Engineer: The target is an HTH arsR-type domain-containing protein from Methanocorpusculaceae.

Target sequence: MTEQIFKALGDATRLRIVALLMQRELCVCEVMDCLDLSQPNASRHLTILKNAGVLSGRKQAQWAYYKISETFPEELYQYLSKTAPEIPGYAAAIERLHNSTAAEKCGCTHEEKKS

Starting antibody Fv: VH: EVQLVESGGGLVQPGGSLRLSCAASGFTYSTTESHWVRQAPGKGLEWVASINRGSGNTYYADSVKGRFTISADTSKNTAYLQMNSLRAEDTAVYYCARGDVINFFLMHYWGQGTLVTVSS VL: DIQMTQSPSSLSASVGDRVTITCRASQSISYSLAWYQQKPGKAPKLLIYSTSILQSGVPSRFSGSRSGTDFTLTISSLQPEDFATYYCQQTNSSPRTFGQGTKVEIK

Backbone model:
Amino acid sequence: MTEQIFKALGDATRLRIVALLMQRELCVCEVMDCLDLSQPNASRHLTILKNAGVLSGRKQAQWAYYKISETFPEELYQYLSKTAPEIPGYAAAIERLHNSTAAEKCGCTHEEKKS
Amino acid sequence: EVQLVESGGGLVQPGGSLRLSCAASGFTYSTTESHWVRQAPGKGLEWVASINRGSGNTYYADSVKGRFTISADTSKNTAYLQMNSLRAEDTAVYYCARGDVINFFLMHYWGQGTLVTVSS
Amino acid sequence: DIQMTQSPSSLSASVGDRVTITCRASQSISYSLAWYQQKPGKAPKLLIYSTSILQSGVPSRFSGSRSGTDFTLTISSLQPEDFATYYCQQTNSSPRTFGQGTKVEIK
């Protein structure tokens, strides 16, 4: 429901998480590294976003991966995509994502099977 | 102003080697992904290889795995494609491409391409 | 690998026509779909990313939409400079697969 989505997005940390996931699918380790969050804290925020229908999640081995949900309203996606650079901490989080080796250290890989 | 310039293309015999370069300028973030995409004469676009310049992870299409190697020199803002054991079907215009700060994994910027011809 | 199937392979149209091009993903890719324009002898140019967001400098006559795994590029009123080949690309996972292209030709 729309109320649930706005409640989930009404948090600075969750807005930063969403902004990162507009780049690509991420595992919990990558979210932790980019935003300097503990695993329980990162998992709590990701669960709130998933339960609100903002994110969809999948498991592979012991790792949870998240992406923007197919059911997330397109108009909100467009708005957030255009306004994401204005979110405090956005540039720093994107820089950390580009420099991150967290997926390799955790063993959560995004490489498709082709080498 | 963002610019990508490919170089190193040319005529080579089957089994030969070439090294392509992609020099980039005007980028704020040096760690965006670099991509190579090729287009055979009269054909569509085919992704060849990518490198995440931050993590160093590399990705290859099946058609080039084991023969091509993508690399990057962050200090020179340059990406490379080493092409070995070239075949006639590798004949194409090779484009380099890069993302932008907003969508690092998309191909926002493209060079003008360099022609590789593999022929006896 | 995610297969991207474009249709039609080519079309002929007149200036002022509404043109639609479709691209179907073989599995869910959420909003991770880009459209590129390529004119003969030129490099591709990004038109639309994330399904429907226009790249800076792209005219508003271009639009993108999604229904499930079916994606549509629309040109509301075709202009002379729009005669080109159009490619979709999924950006959800590697390999970042392109569709085979749609050539838009002058009628």

Analyst: All structures and binding effects here are computed predictions, with no experimental measurements behind them.

Engineer: Numbering sequentially along each chain, the first step is heavy N103Y, in CDR-H3. What happens?

Analyst: Predicted binding is essentially unchanged. Asn103 only grazes the target's Met22 and Gln23, while tyrosine packs against Gln23. However, heavy Phe104 loses its backbone hydrogen bond to Gln23 and heavy Phe105 leaves Arg24, which may offset this and a few gains elsewhere. The starting design remains the template.

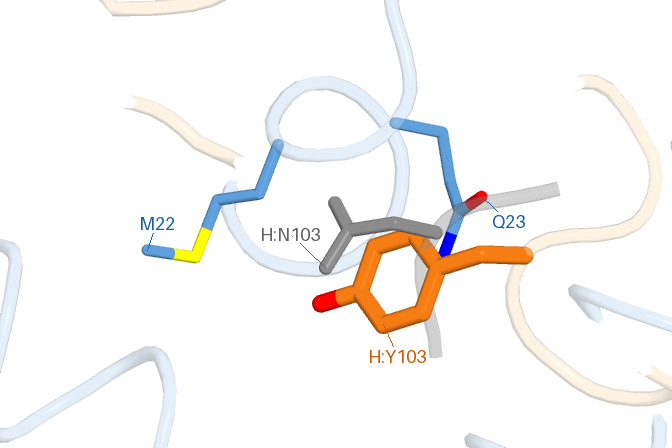
Heavy N103Y beside Met22 and Gln23, with the old side chain gray, the new one orange and target residues blue. Throughout, dashed lines are the polar contacts of just the one model drawn; the description keeps to bonds found in a majority of the models.

Engineer: What about light N92L, in CDR-L3?

Analyst: Predicted affinity increases. Asn92 hardly reaches the target's Lys67, whereas leucine packs against both Lys67 and Glu25. Those residues have charged tips but hydrocarbon stems, which plausibly suit a nonpolar neighbor. Heavy Asn57 also gains packing with Glu104. Leu92 joins the template.

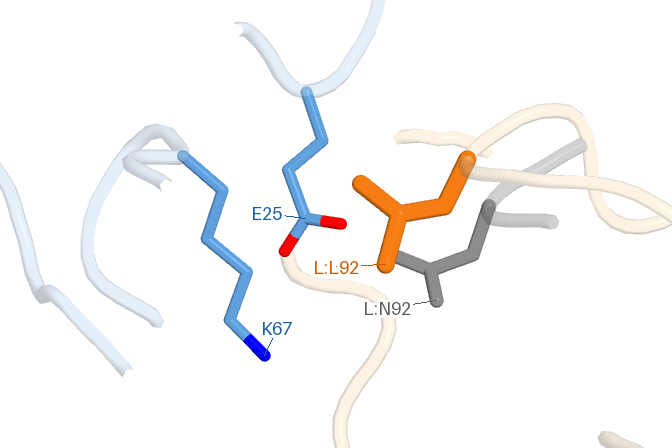
Light N92L with target Glu25 and Lys67.

Engineer: And heavy I102L together with light Y31F?

Analyst: The pair is predicted to be harmless, with no real gain. Leu102 keeps the backbone hydrogen bond to the target's Gln23 and adds contact with Tyr90. In CDR-L1, Phe31 lacks the hydroxyl for tyrosine's bonds to the backbone of Phe72 and Glu74, but its ring stays against Glu74 and Tyr77 and also meets Ile68 and Phe72. Packing may compensate for the lost bonds. Neither change is kept.

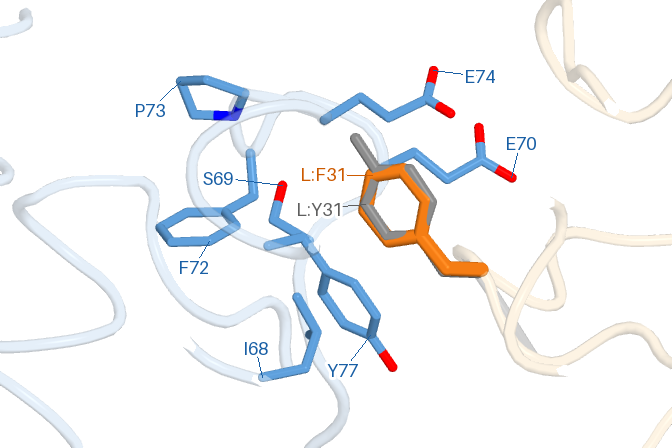
Light Y31F beside the target stretch from Ile68 to Tyr77.

Engineer: How do heavy F104W, heavy F105P and light S52T fare together?

Analyst: They are expected to reduce affinity sharply. Trp104 retains packing on the target's Leu97 and His98 and adds a hydrogen bond to His98. But Pro105 gives up phenylalanine's packing on Gln23 and Arg24, and light Thr52 trades a hydrogen bond to Gln78 for contact with Glu74. Proline also restricts the backbone, making it a plausible culprit, though it is not tested alone. The template stands.

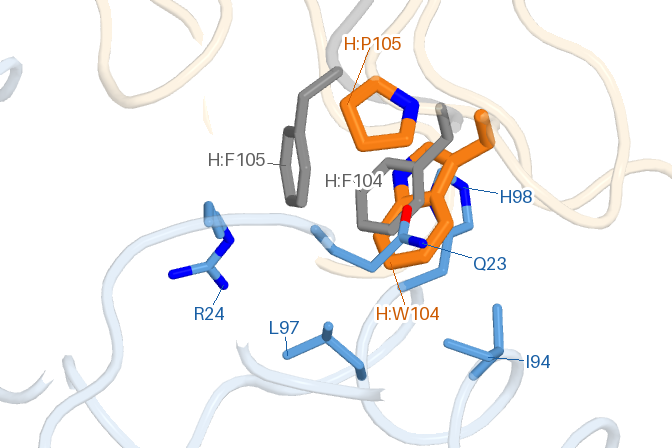
Heavy F104W and F105P among target Gln23, Arg24, Ile94, Leu97 and His98.

Engineer: What does heavy T31V do in CDR-H1?

Analyst: It leaves predicted binding about the same. Threonine sits at the fringe of the target's His98 and Asn99. Valine, similar in shape with a methyl replacing the hydroxyl, packs on His98, but that apparently adds little. Thr31 stays.

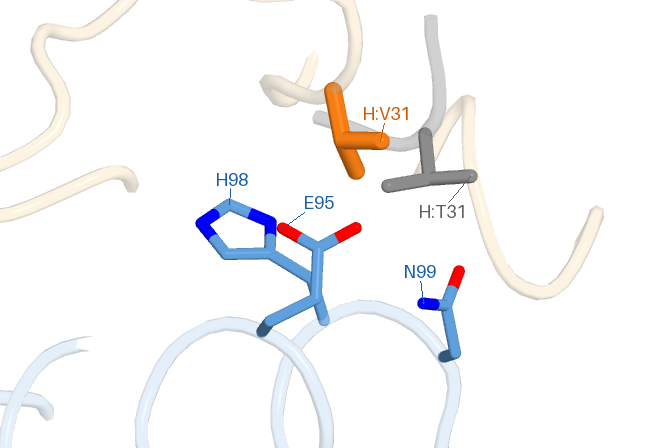
Heavy T31V near target Glu95, His98 and Asn99.

Engineer: Next come three heavy changes, Y29M, N57T and F104Y.

Analyst: Predicted binding is improved. Position 29 has no lasting target contact as either residue. In CDR-H2, Thr57 keeps the hydrogen bond to the target's Glu104 but loses asparagine's packing there. Tyr104 stays against His98, lets go of Leu97 and makes a backbone hydrogen bond to Gln23. That bond needs no hydroxyl, and phenylalanine makes it in the starting design, so the loop may simply be seated better. No single change can take the credit, and all three enter the template.

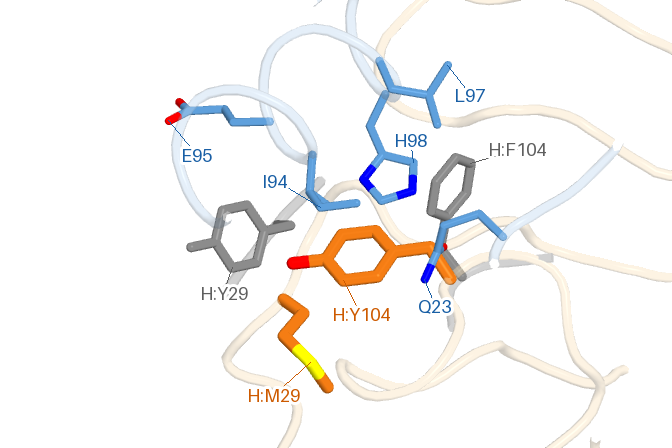
Heavy F104Y and Y29M, shown with target Gln23, Ile94, Leu97 and His98.

Engineer: What follows from heavy S55Q with light Y31N?

Analyst: Predicted affinity decreases steeply, and the complex no longer has a reliable modelled arrangement. In the template, Ser55 skims the target from His98 to Thr101, while light Tyr31 bonds to the backbone of Phe72 and Glu74 and packs on Glu74 and Tyr77. Since phenylalanine is tolerated at 31, losing the ring may be the problem, although the longer Gln55 could contribute. Both are discarded.

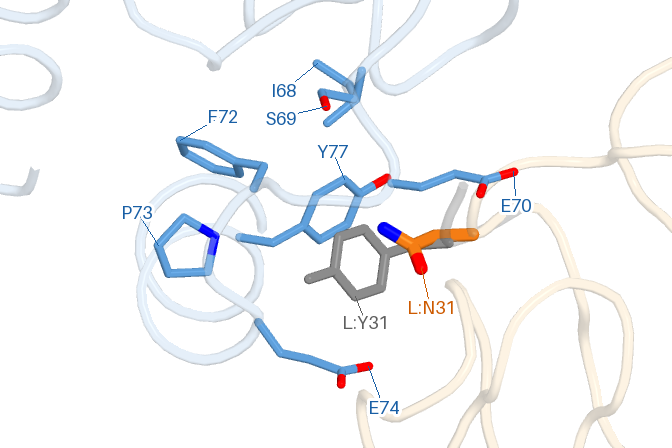
Light Y31N with the target segment that includes Phe72, Glu74 and Tyr77.

Engineer: How about light S94T, in CDR-L3?

Analyst: It is predicted to be neutral. Serine brushes His110 and Glu112 in the target's tail, and threonine brushes His110 and Glu111. The extra methyl seems to find little to hold, and Ser94 remains.

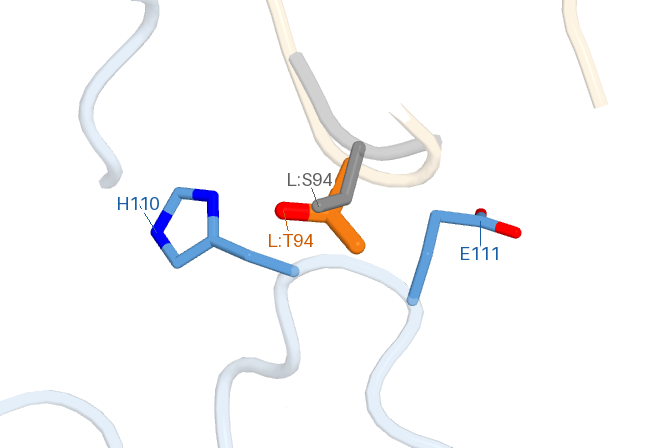
Light S94T near target His110 and Glu111.

Engineer: And light S94Y at the same position?

Analyst: That change is predicted to be harmful. In place of serine's glancing contacts, Tyr94 makes a main-chain hydrogen bond with the backbone of the target's Glu112, but its ring gains no steady packing. The contacts do not explain the loss, though the bulk may be awkward here. The template keeps serine.

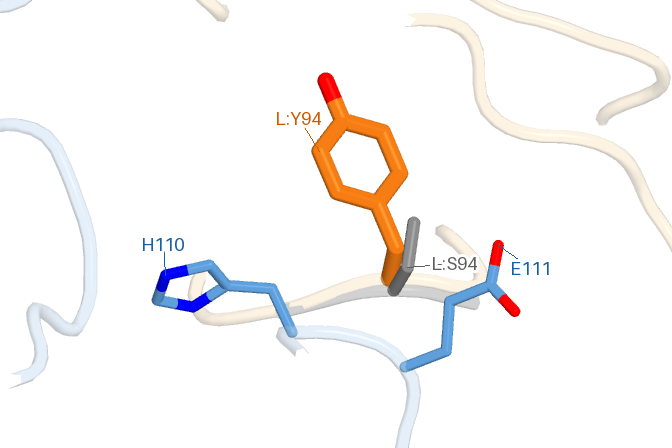
Light S94Y near target His110 and Glu111.

Engineer: What about heavy S55D, heavy T57V and light S52D?

Analyst: Predicted binding is greatly reduced, with no trustworthy placement of the antibody. Valine cannot make Thr57's side-chain hydrogen bond to the target's Glu104. Light Ser52 bonds to Glu74 and Gln78, so aspartate there would bring negative charge toward a glutamate. Asp55 adds another charge where serine lightly meets His98 through Thr101. Any of these could matter, and none is carried forward.

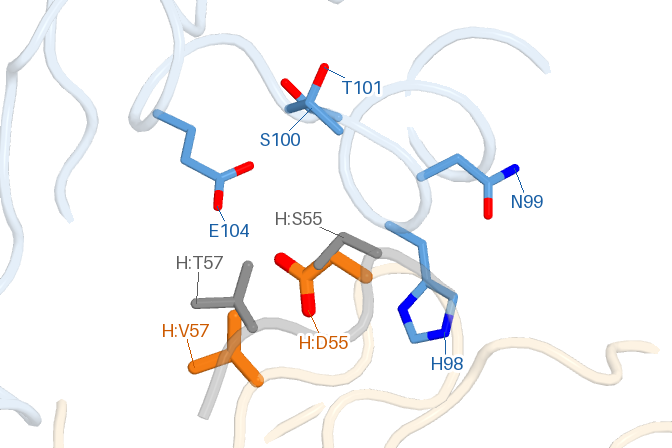
Heavy S55D and T57V with target His98 through Thr101 and Glu104.

Engineer: How does heavy N103Q compare with the template?

Analyst: Predicted affinity holds about level. In this template, Asn103 packs on the target's Gln23 and hydrogen-bonds to its backbone. Glutamine, one carbon longer, only skirts Met22 and Gln23, while heavy Asn52 picks up contact with His98. The asparagine's bond therefore looks dispensable, but there is no gain and Asn103 stays.

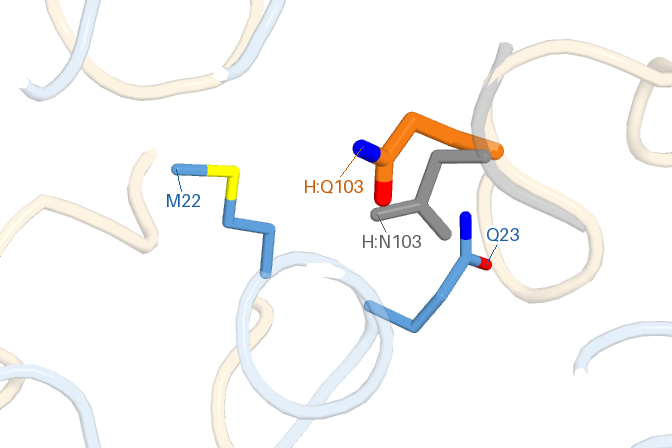
Heavy N103Q beside target Met22 and Gln23.

Engineer: And heavy N103S paired with light S93G?

Analyst: This step is expected to reduce affinity. Ser103 loses the bond and packing at the target's Gln23, and Gly93 loses serine's faint contact with Glu25. Heavy Phe105 also comes away from Gln23 and Leu97, although heavy Val101 and Tyr104 gain contacts with Gln23 and Arg24, respectively. Since glutamine at 103 loses the same bond harmlessly, the shifted Phe105 or glycine's flexibility may matter more. The template is unchanged.

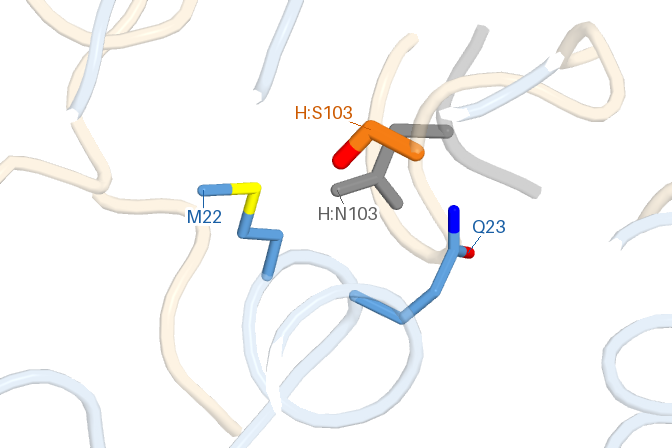
Heavy N103S beside target Met22 and Gln23.

Engineer: What happens with light I29V and light S93R?

Analyst: Together they are predicted to be helpful. Neither residue at 29 holds a contact with the target. Ser93 scarcely reaches Glu25, whereas the long, positive arginine forms a salt bridge with it. Arg93 also packs on the target's Arg58, despite their like charges. The salt bridge is the likeliest source of the gain, though an indirect effect of Val29 cannot be excluded. Both join the template.

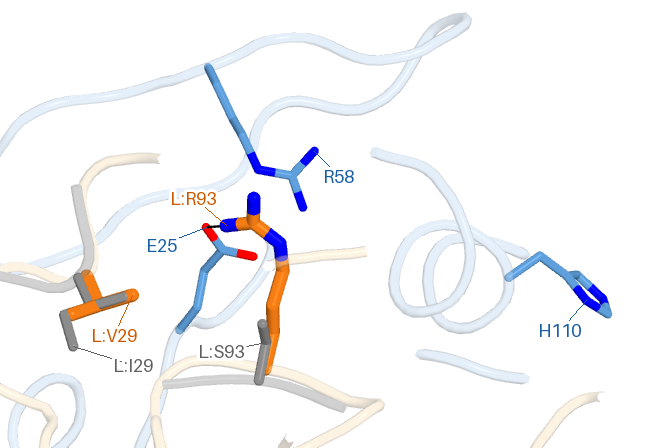
Light S93R and I29V, shown with target Glu25, Arg58 and His110.

Engineer: What of heavy T31V, heavy F105Y and light S94T combined?

Analyst: Predicted binding is much as before. Tyr105 preserves the ring's packing on the target's Gln23 and Arg24, exchanging Leu97 for His98. Val31 sits more loosely against His98 than threonine does in this template, and Thr94 just reaches His110, where serine has no regular partner. These conservative changes seem only to shuffle contacts, and none is adopted.

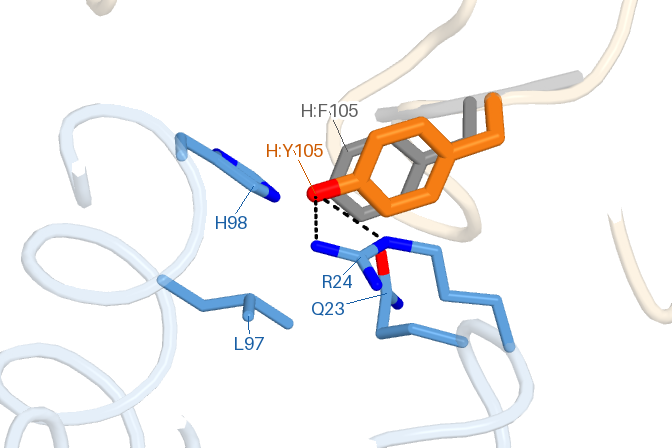
Heavy F105Y among target Gln23, Arg24, Leu97 and His98.

Engineer: And heavy F105Y with heavy S30N?

Analyst: This combination is predicted to be harmless, without benefit. Position 30 makes no sustained target contact either way. Tyr105 packs on Gln23, Arg24 and Leu97 just as phenylalanine does, suggesting that the ring does the work and the hydroxyl adds little. The template stays as it is.

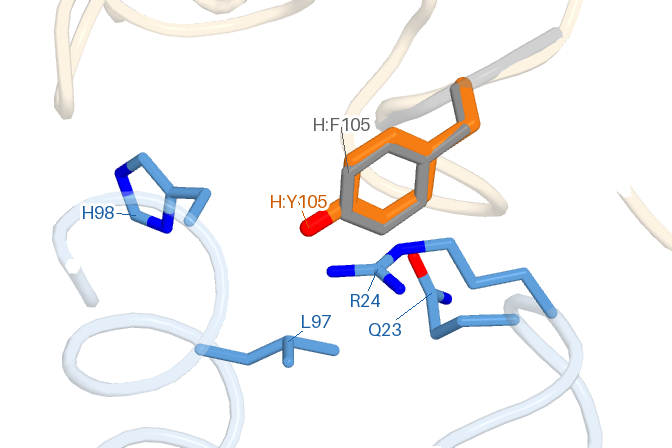
Heavy F105Y with target Gln23, Arg24, Leu97 and His98.

Engineer: What does light S94T do alone on this template?

Analyst: Predicted binding is effectively unchanged. Threonine packs against the target's Glu111, where serine has no stable contact, but touching the tail again seems to bring little. It is not kept.

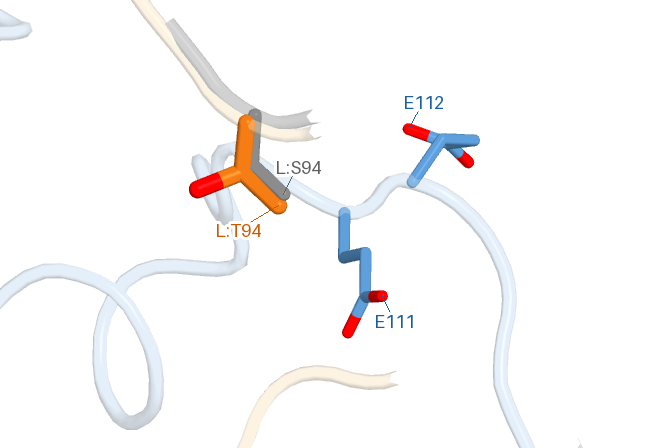
Light S94T near target Glu111 and Glu112.

Engineer: Which design is best overall?

Analyst: It is the template carrying heavy Y29M, N57T and F104Y with light I29V, N92L and S93R. Its predicted binding is greatly improved over the start, and its interface is modelled with confidence.

Final sequence: VH: EVQLVESGGGLVQPGGSLRLSCAASGFTMSTTESHWVRQAPGKGLEWVASINRGSGTTYYADSVKGRFTISADTSKNTAYLQMNSLRAEDTAVYYCARGDVINYFLMHYWGQGTLVTVSS VL: DIQMTQSPSSLSASVGDRVTITCRASQSVSYSLAWYQQKPGKAPKLLIYSTSILQSGVPSRFSGSRSGTDFTLTISSLQPEDFATYYCQQTLRSPRTFGQGTKVEIK

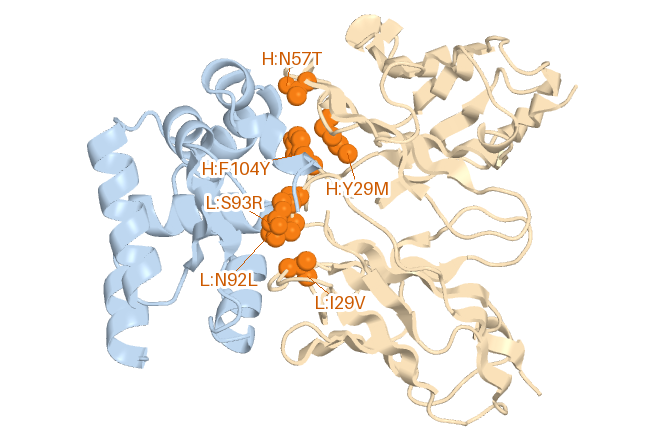
The whole final complex, with the target pale blue, the binder pale orange and side chains that differ from the start as orange spheres.

Engineer: So what does this target want from a binder?

Analyst: The predictions favor contact across three areas. At the target's Gln23, Arg24 and the helix bearing Ile94, Leu97 and His98, they favor aromatic rings at heavy 104 and 105, with backbone hydrogen bonds from CDR-H3 to Gln23. Heavy 103 accepts asparagine, glutamine or tyrosine.

Along the target's Ile68 to Gln78, they favor a ring at light 31 against Glu74 and Tyr77. Small hydrogen-bonding side chains surround it, with light Ser28 at Glu70, Ser30 at Ile68 and Ser52 at Glu74 and Gln78. The light framework's Arg66 adds a salt bridge to Glu70.

Around the target's Glu25 and Lys67, they favor nonpolar leucine at light 92, the only gain traced to a single change, and probably a long positive side chain at light 93.

They disfavor tyrosine at light 94, where serine or threonine suffices. With less certainty, because these changes come in groups, they argue against proline at heavy 105, losing the ring at light 31, acid at light 52, replacing the small heavy Ser55, removing the hydrogen bond at heavy 57, and shrinking heavy 103 and light 93 together.